Edits to a nanobody against UPF0102 protein Msil_0293

The target was UPF0102 protein Msil_0293 from Methylocella silvestris.

Target sequence: MRDADDRRAALWQGRMAERAAILALRLKRYAILERGYRIHGGEIDIIARRGDTIAFVEVKARPTMDGALQSITPQKRRRICRAARVWLASHPYAAAMTLRGDAVFVAPWRWPHHVAAAVELDFG

Starting nanobody, numbered sequentially along the chain: QLQLVESGGGLVQAGGSLRLSCTASGSTFFMGWFRQGPGKEREFVAVILGFGGVDYYVDSVKGRFTISRDNAKNTLYLQMNSLKSEDTAVYYCAATNVTNASKKYWGKGTRVTVSS

The predicted pose of the binder on its target:
């Protein structure tokens, strides 16, 4: 019971964090191209566009905004890059645009913190 | 640092053909062509990805221009057929490094002039 309740709470927190990140990006005039983009071995929480920029966005929920922001792990970076590569193959017009890997940190009662270029895009 | 060296520009009569080349100093994720006509902003022409052979063209050149690459030589080509005066521009090669696709590199450009 408690483990199931904790898991449900985490899923709800993740969905709320995604909604908050999307709102923050839209207020910065990003258009949302994808939500929850998944492929075998990779995923990207949000794919967004503003002008000539495509942002592949990881959303990170936190209990507070106090303290140092966590870096995106190498494993998570590899999953993001794998998904981005697949998405670009089906949207080749975007490959010539400016590509950026971003993070949005979300905590209760705080405005989302958008960090541009938080994720290095390595397609090697 | 990824270096791009373009060649093949010149003067050609309308209806003619021209082939541009661009050699990259290392492995690329994409390579593509942009152009800037007199008094205009730089515009996208064509791109080809380093995997899957996927290409994409701006509508105004589709059917007339063909982009290709030789991965062994790190060389990008643009075959331009049925040239029009509207194709007059400085053509720029652009590419991204495979290991850092966020950083775009540009060549110095090669001028193409299409006369009537």
């Amino acid at each position: 019971m408690r483990d199931a309740d904790d898991r449900r709470a985490a899923l709800w927190q993740g969905r709320m964090a995604e909604r908050a990140a999307i709102l923050a990006l839209r207020l910065k005039r990003y258009a949302i191209l994808e939500r929850g983009y998944r492929i075998h071995g990779g995923e990207i929480d949000i794919i967004a566009r503003r002008g000539d920029t495509i942002a592949f966005v990881e959303v990170k929920a936190r209990p507070t905004m106090d303290g140092a922001l966590q870096s995106i792990t190498p494993q998570k970076r590899r999953r993001i890059c794998r998904a981005a590569r697949v998405w670009l193959a089906s949207h080749p017009y975007a490959a010539a645009m400016t590509l950026r890997g971003d993070a949005v940190f979300v905590a209760p009662w705080r405005w989302p913190h958008h960090v541009a270029a938080a994720v290095e895009l390595d397609f090697g | 640092q990824l270096q791009l060296v373009e060649s093949g520009g010149g003067l050609v009569q309308a209806g003619g053909s021209l082939r541009l080349s661009c050699t990259a100093s290392g492995s690329t994720f994409f390579m593509g062509w942009f152009r800037q006509g007199p008094g205009k902003e730089r515009e996208f022409v064509a791109v080809i990805l380093g995997f899957g052979g996927v290409d994409y063209y701006v509508d105004s050149v589709k059917g007339r221009f063909t982009i290709s690459r030789d991965n062994a030589k790190n060389t990008l080509y643009l075959q331009m057929n049925s040239l029009k005066s509207e194709d007059t521009a400085v053509y720029y090669c652009a590419a991204t490094n495979v290991t850092n696709a966020s950083k775009k590199y540009w060549g110095k450009g090669t001028r193409v002039t299409v006369s009537s």

All structures and effects on binding described here were computed predictions, not laboratory measurements.

What T99D produced was much weaker predicted binding. Binder T99 had only grazed target E120, L121 and D122, and the mutant could not be placed reliably on the target. Aspartate probably suffered from bringing a negative charge next to these acidic loop residues. The starting design remained the parent.

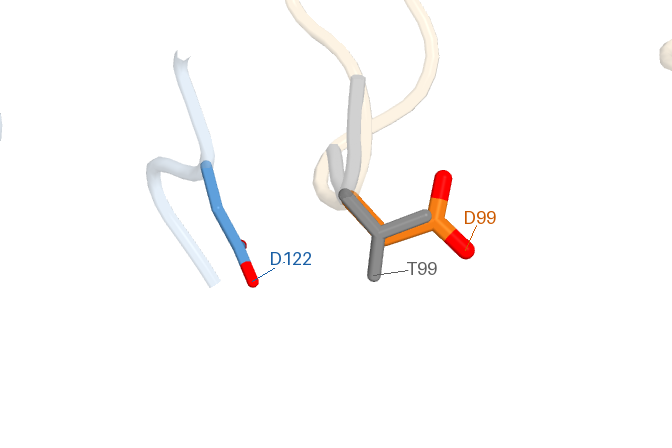
T99D beside target D122, with the old side chain in gray, the new one in orange and the target in blue. The close-ups each come from a single predicted structure, whose polar contacts are dashed; the discussion ignores those that don't recur across predictions.

When it came to F29W/F30L/F51E, predicted binding got better, and this mutant became the parent. Binder W29 kept the phenylalanine's contacts with target L88 and F123 and also reached A95 and L99, covering more of a hydrophobic patch. Binder L30 stayed against target A95 but lost A96. Binder F51 had rested against target R85, whereas E51 paired with its positive charge in a salt bridge. Binder K104 also gained a hydrogen bond to the backbone of target M97. This mutant alone could not apportion the credit.

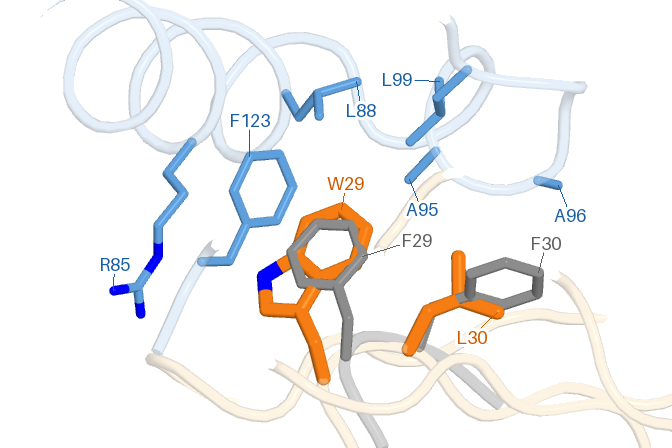
F29W and F30L with target R85, L88, A95, A96, L99 and F123.

Relative to the parent, K104L was predicted to strongly disfavor complex formation. The binder's lysine had donated hydrogen bonds to the backbone of target A96 and M97. A leucine side chain has no donor, which may explain why no dependable complex emerged.

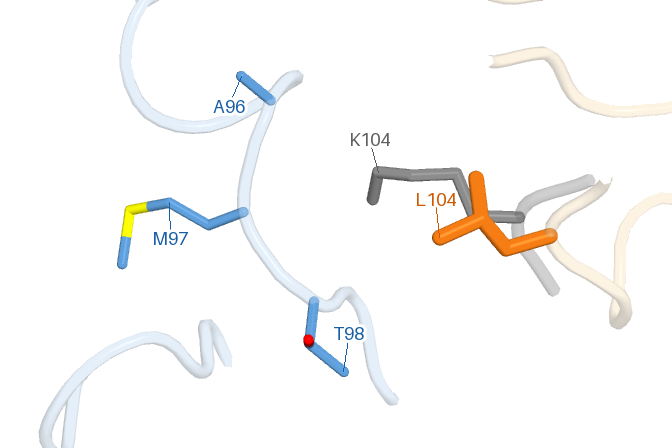
K104L overlaid on the parent's pose, with target A96, M97 and T98.

As for W29Y/L30I/A101H, the binder ended up binding far worse in the prediction, with no settled position on the target. In the parent, W29 had covered the hydrophobic patch, L30 had touched target A95, and A101 had lain against target F123 while its backbone bonded to that of L121. Tyrosine and histidine may have been too polar for these surroundings, though the edits could not be separated.

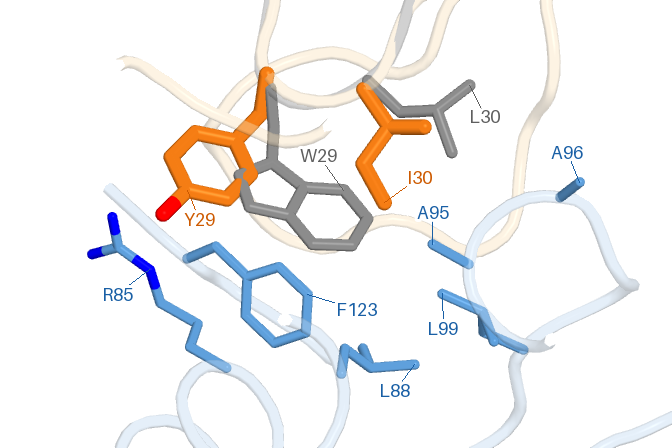
W29Y and L30I overlaid on the parent's pose, with target R85, L88, A95, A96, L99 and F123.

L49V produced much weaker modelled binding. Binder L49 had leaned on A89 in a target helix, and the mutant gave no trustworthy arrangement. Valine is also hydrophobic, but it is shorter and branches closer to the backbone, so it may have failed to reach the helix.

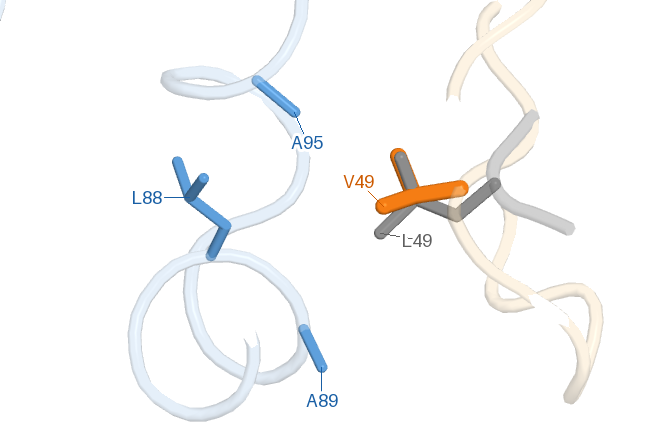
L49V with target L88, A89 and A95.

With V47I/L49P/N100L, predicted binding got far worse. Binder V47 had contacted target A96, binder L49 had contacted target A89, and binder N100 had just brushed target E120 and L121. The mutant's placement was too uncertain to read new contacts. Proline could have distorted the binder's backbone, but either of the other edits might have contributed.

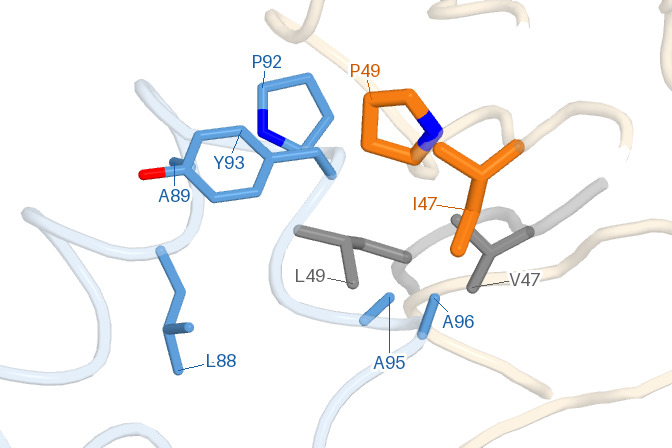
V47I and L49P with target L88, A89, P92, Y93, A95 and A96.

Compared with the parent, W29F seemed to disfavor the modelled complex. Back at phenylalanine, binder position 29 touched target R85, L88 and F123 but no longer reached A95 or L99. This reversion isolated one of the earlier edits and indicated that tryptophan helped in its own right, probably because its larger ring system spanned the target's helix, strand and terminal loop. W29 was kept.

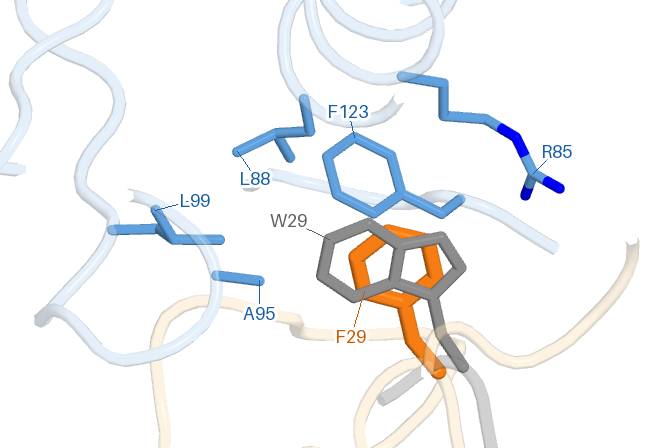
W29F with target R85, L88, A95, L99 and F123.

After Y56V, the binder was expected to bind far worse. Its Y56 had lain against target P92 and Y93, both good partners for a flat aromatic ring. The mutant found no convincing fit, plausibly because valine offered neither that face nor that reach.

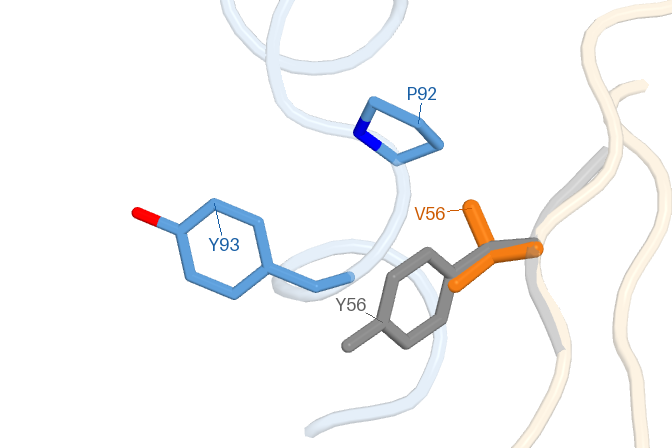
Y56V overlaid on the parent's pose, with target P92 and Y93.

What W29I/G50V/T99R produced was weaker computed binding. Of the target patch under the tryptophan, binder I29 retained only F123. Binder position 50 made no consistent contact before or after, while binder R99 turned a glancing contact into a salt bridge with target D122. Binder V47 and V98 gained packing against target A95 and F123, respectively, but binder V98 and K104 lost their hydrogen bonds to the backbone of target G124 and M97. The new charge pair apparently could not offset the losses, and its own value remained unknown.

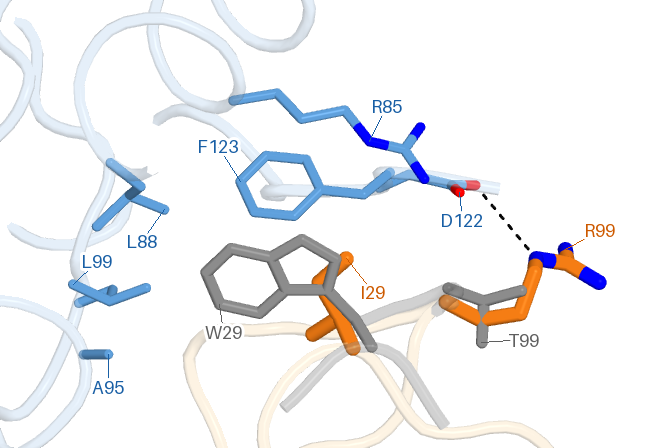
W29I and T99R with target R85, L88, A95, L99, D122 and F123.

When it came to D55F, predicted binding improved, and the mutant became the new parent. Binder position 55 only skimmed target P92 with either side chain, so its own contacts did not explain the gain. Nearby, binder L49 moved from target A89 to A95, and binder V54 picked up target A89. The benefit may have come indirectly, through a changed fit against the helical surface.

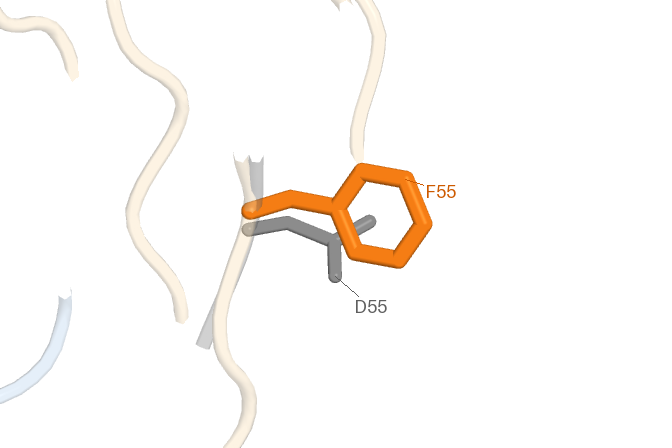
D55F, with no target residue near enough to be drawn.

Relative to this parent, W29L was predicted to strongly disfavor complex formation. Binder W29 had bridged target L88, A95, L99 and F123, and with leucine no reliable complex was found. Together with the phenylalanine result, this suggested that hydrophobicity alone was insufficient and that the patch called for tryptophan's breadth.

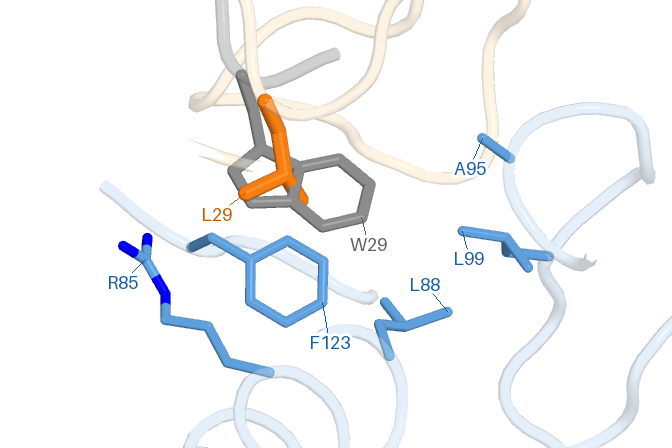
W29L with target R85, L88, A95, L99 and F123.

As for K104R, the binder ended up with poorer predicted binding. Its arginine kept the lysine's hydrogen bonds to the backbone of target A96 and M97, added one to that of A95, and pressed against A96. These richer contacts did not account for the decline. The bulkier charged group may simply have been harder to accommodate.

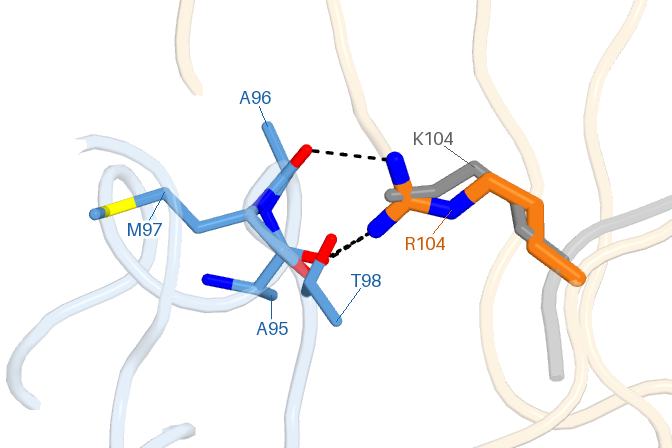
K104R with target A95, A96, M97 and T98.

A101I produced tighter predicted binding and was carried into the parent. Binder I101 preserved the alanine's backbone hydrogen bond with target L121 and its contact with F123, while adding packing against target L99 and L121. The larger hydrophobic side chain probably filled space that a methyl group had left open. Binder E51 also settled against target R85, alongside their existing salt bridge.

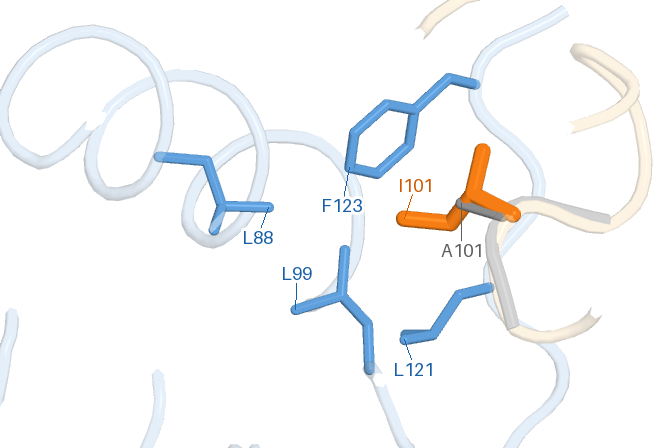
A101I with target L88, L99, L121 and F123.

With L30V/E51Q/I101M, modelled binding got far worse, and no credible placement remained. The edits shortened the binder's side chain at target A95, removed the charge facing target R85, and put a more flexible chain where isoleucine had met target L99, L121 and F123. Any of these could have contributed.

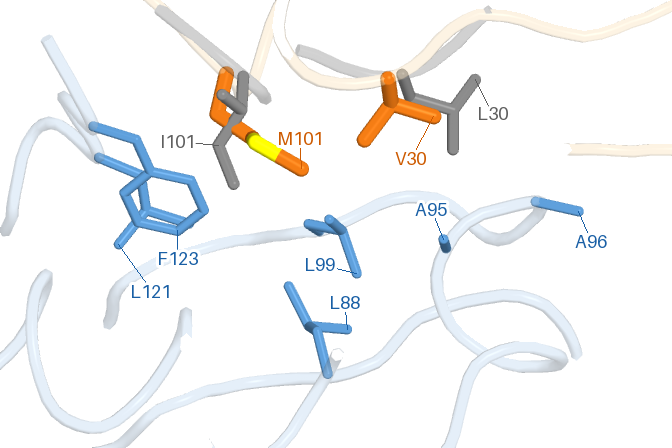
I101M and L30V with target L88, A95, A96, L99, L121 and F123.

Against the parent, V47F/E51Y/V98W seemed to heavily disfavor the predicted complex, leaving its geometry unresolved. Binder V47 had lain at the fringe of target P92 and A96, and binder E51 had paired with target R85. Binder V98 had hugged target F123 and G124 through packing and backbone hydrogen bonds. The added aromatic bulk may have crowded the interface, although no single edit could be blamed.

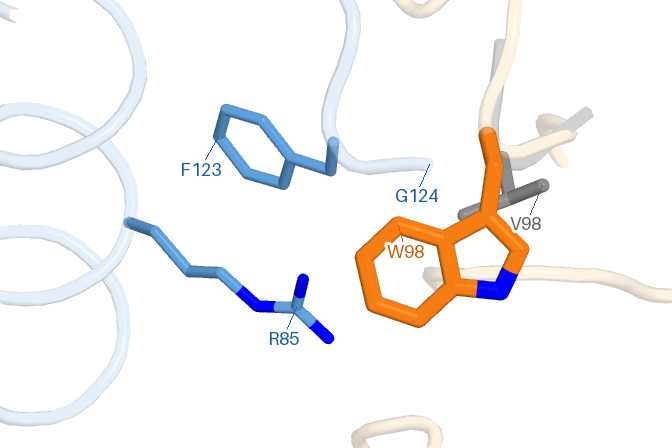
V98W overlaid on the parent's pose, with target R85, F123 and G124.

After E51W, the binder was expected to bind worse. Its glutamate had both lain against target R85 and formed a salt bridge with it, whereas tryptophan hardly met that residue. Aromatic rings can stack on arginine, but this one apparently found no such fit.

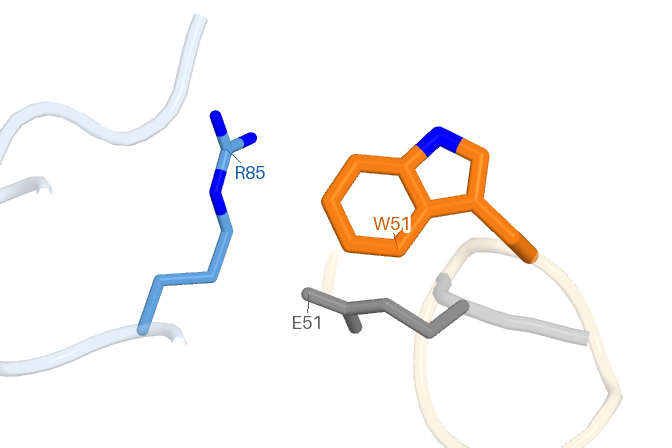
E51W with target R85.

What E51G/Y56N/I101T produced was much weaker predicted binding, without a well-defined complex. The binder gave up its acid at target R85, its ring at target P92 and Y93, and some hydrophobic bulk at target L99, L121 and F123. The result agreed with the single edits at these positions but did not show which loss mattered most.

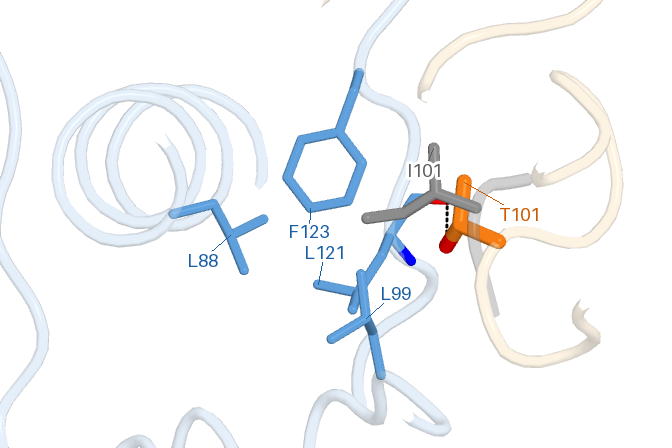
I101T with target L88, L99, L121 and F123.

When it came to L30F, predicted binding stayed about where it was, and the parent kept L30. Binder F30 touched target A96 as well as A95. Binder F34 and K104 also gained packing against target A96, and binder L49 against target P92, but binder E51 lost both its packing and its salt bridge with target R85. The gains and losses may have cancelled, which suggested that the salt bridge was not indispensable.

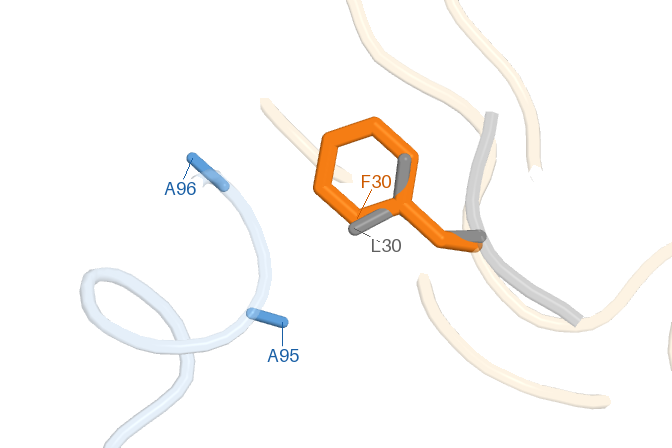
L30F with target A95 and A96.

The best design overall carried F29W/F30L/F51E/D55F/A101I. It was predicted to bind far better than the starting nanobody, and its interface was modelled with confidence.

Final sequence: QLQLVESGGGLVQAGGSLRLSCTASGSTWLMGWFRQGPGKEREFVAVILGEGGVFYYVDSVKGRFTISRDNAKNTLYLQMNSLKSEDTAVYYCAATNVTNISKKYWGKGTRVTVSS

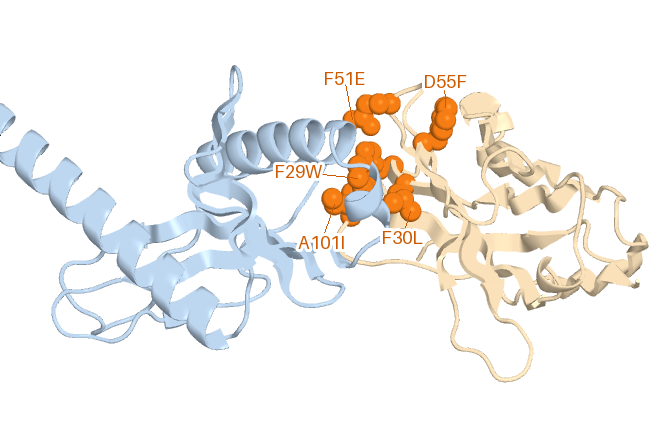
The whole final complex, with the target in pale blue, the binder in pale orange and the side chains that differ from the start as orange spheres.

The predictions favored a binder that covered the target's hydrophobic patch with W29, against target L88, A95, L99 and F123, and with I101, against target L99, L121 and F123. Along the helical surface they favored the binder's aromatic Y56 on target P92 and Y93, leucine over valine at binder position 49, and phenylalanine over aspartate at 55, despite little direct contact there. Binder position 30 accepted leucine or phenylalanine.

Among polar contacts, the predictions preferred lysine at binder position 104, bonded to the backbone of target A96 and M97, and glutamate over tryptophan at 51, facing target R85. The favored complex also held backbone hydrogen bonds from binder V98 and I101 to the target's terminal loop. The binder changes to avoid were a smaller side chain at 29, loss of the ring at 56, leucine or arginine at 104, and aspartate at 99 beside the target's acidic E120 and D122.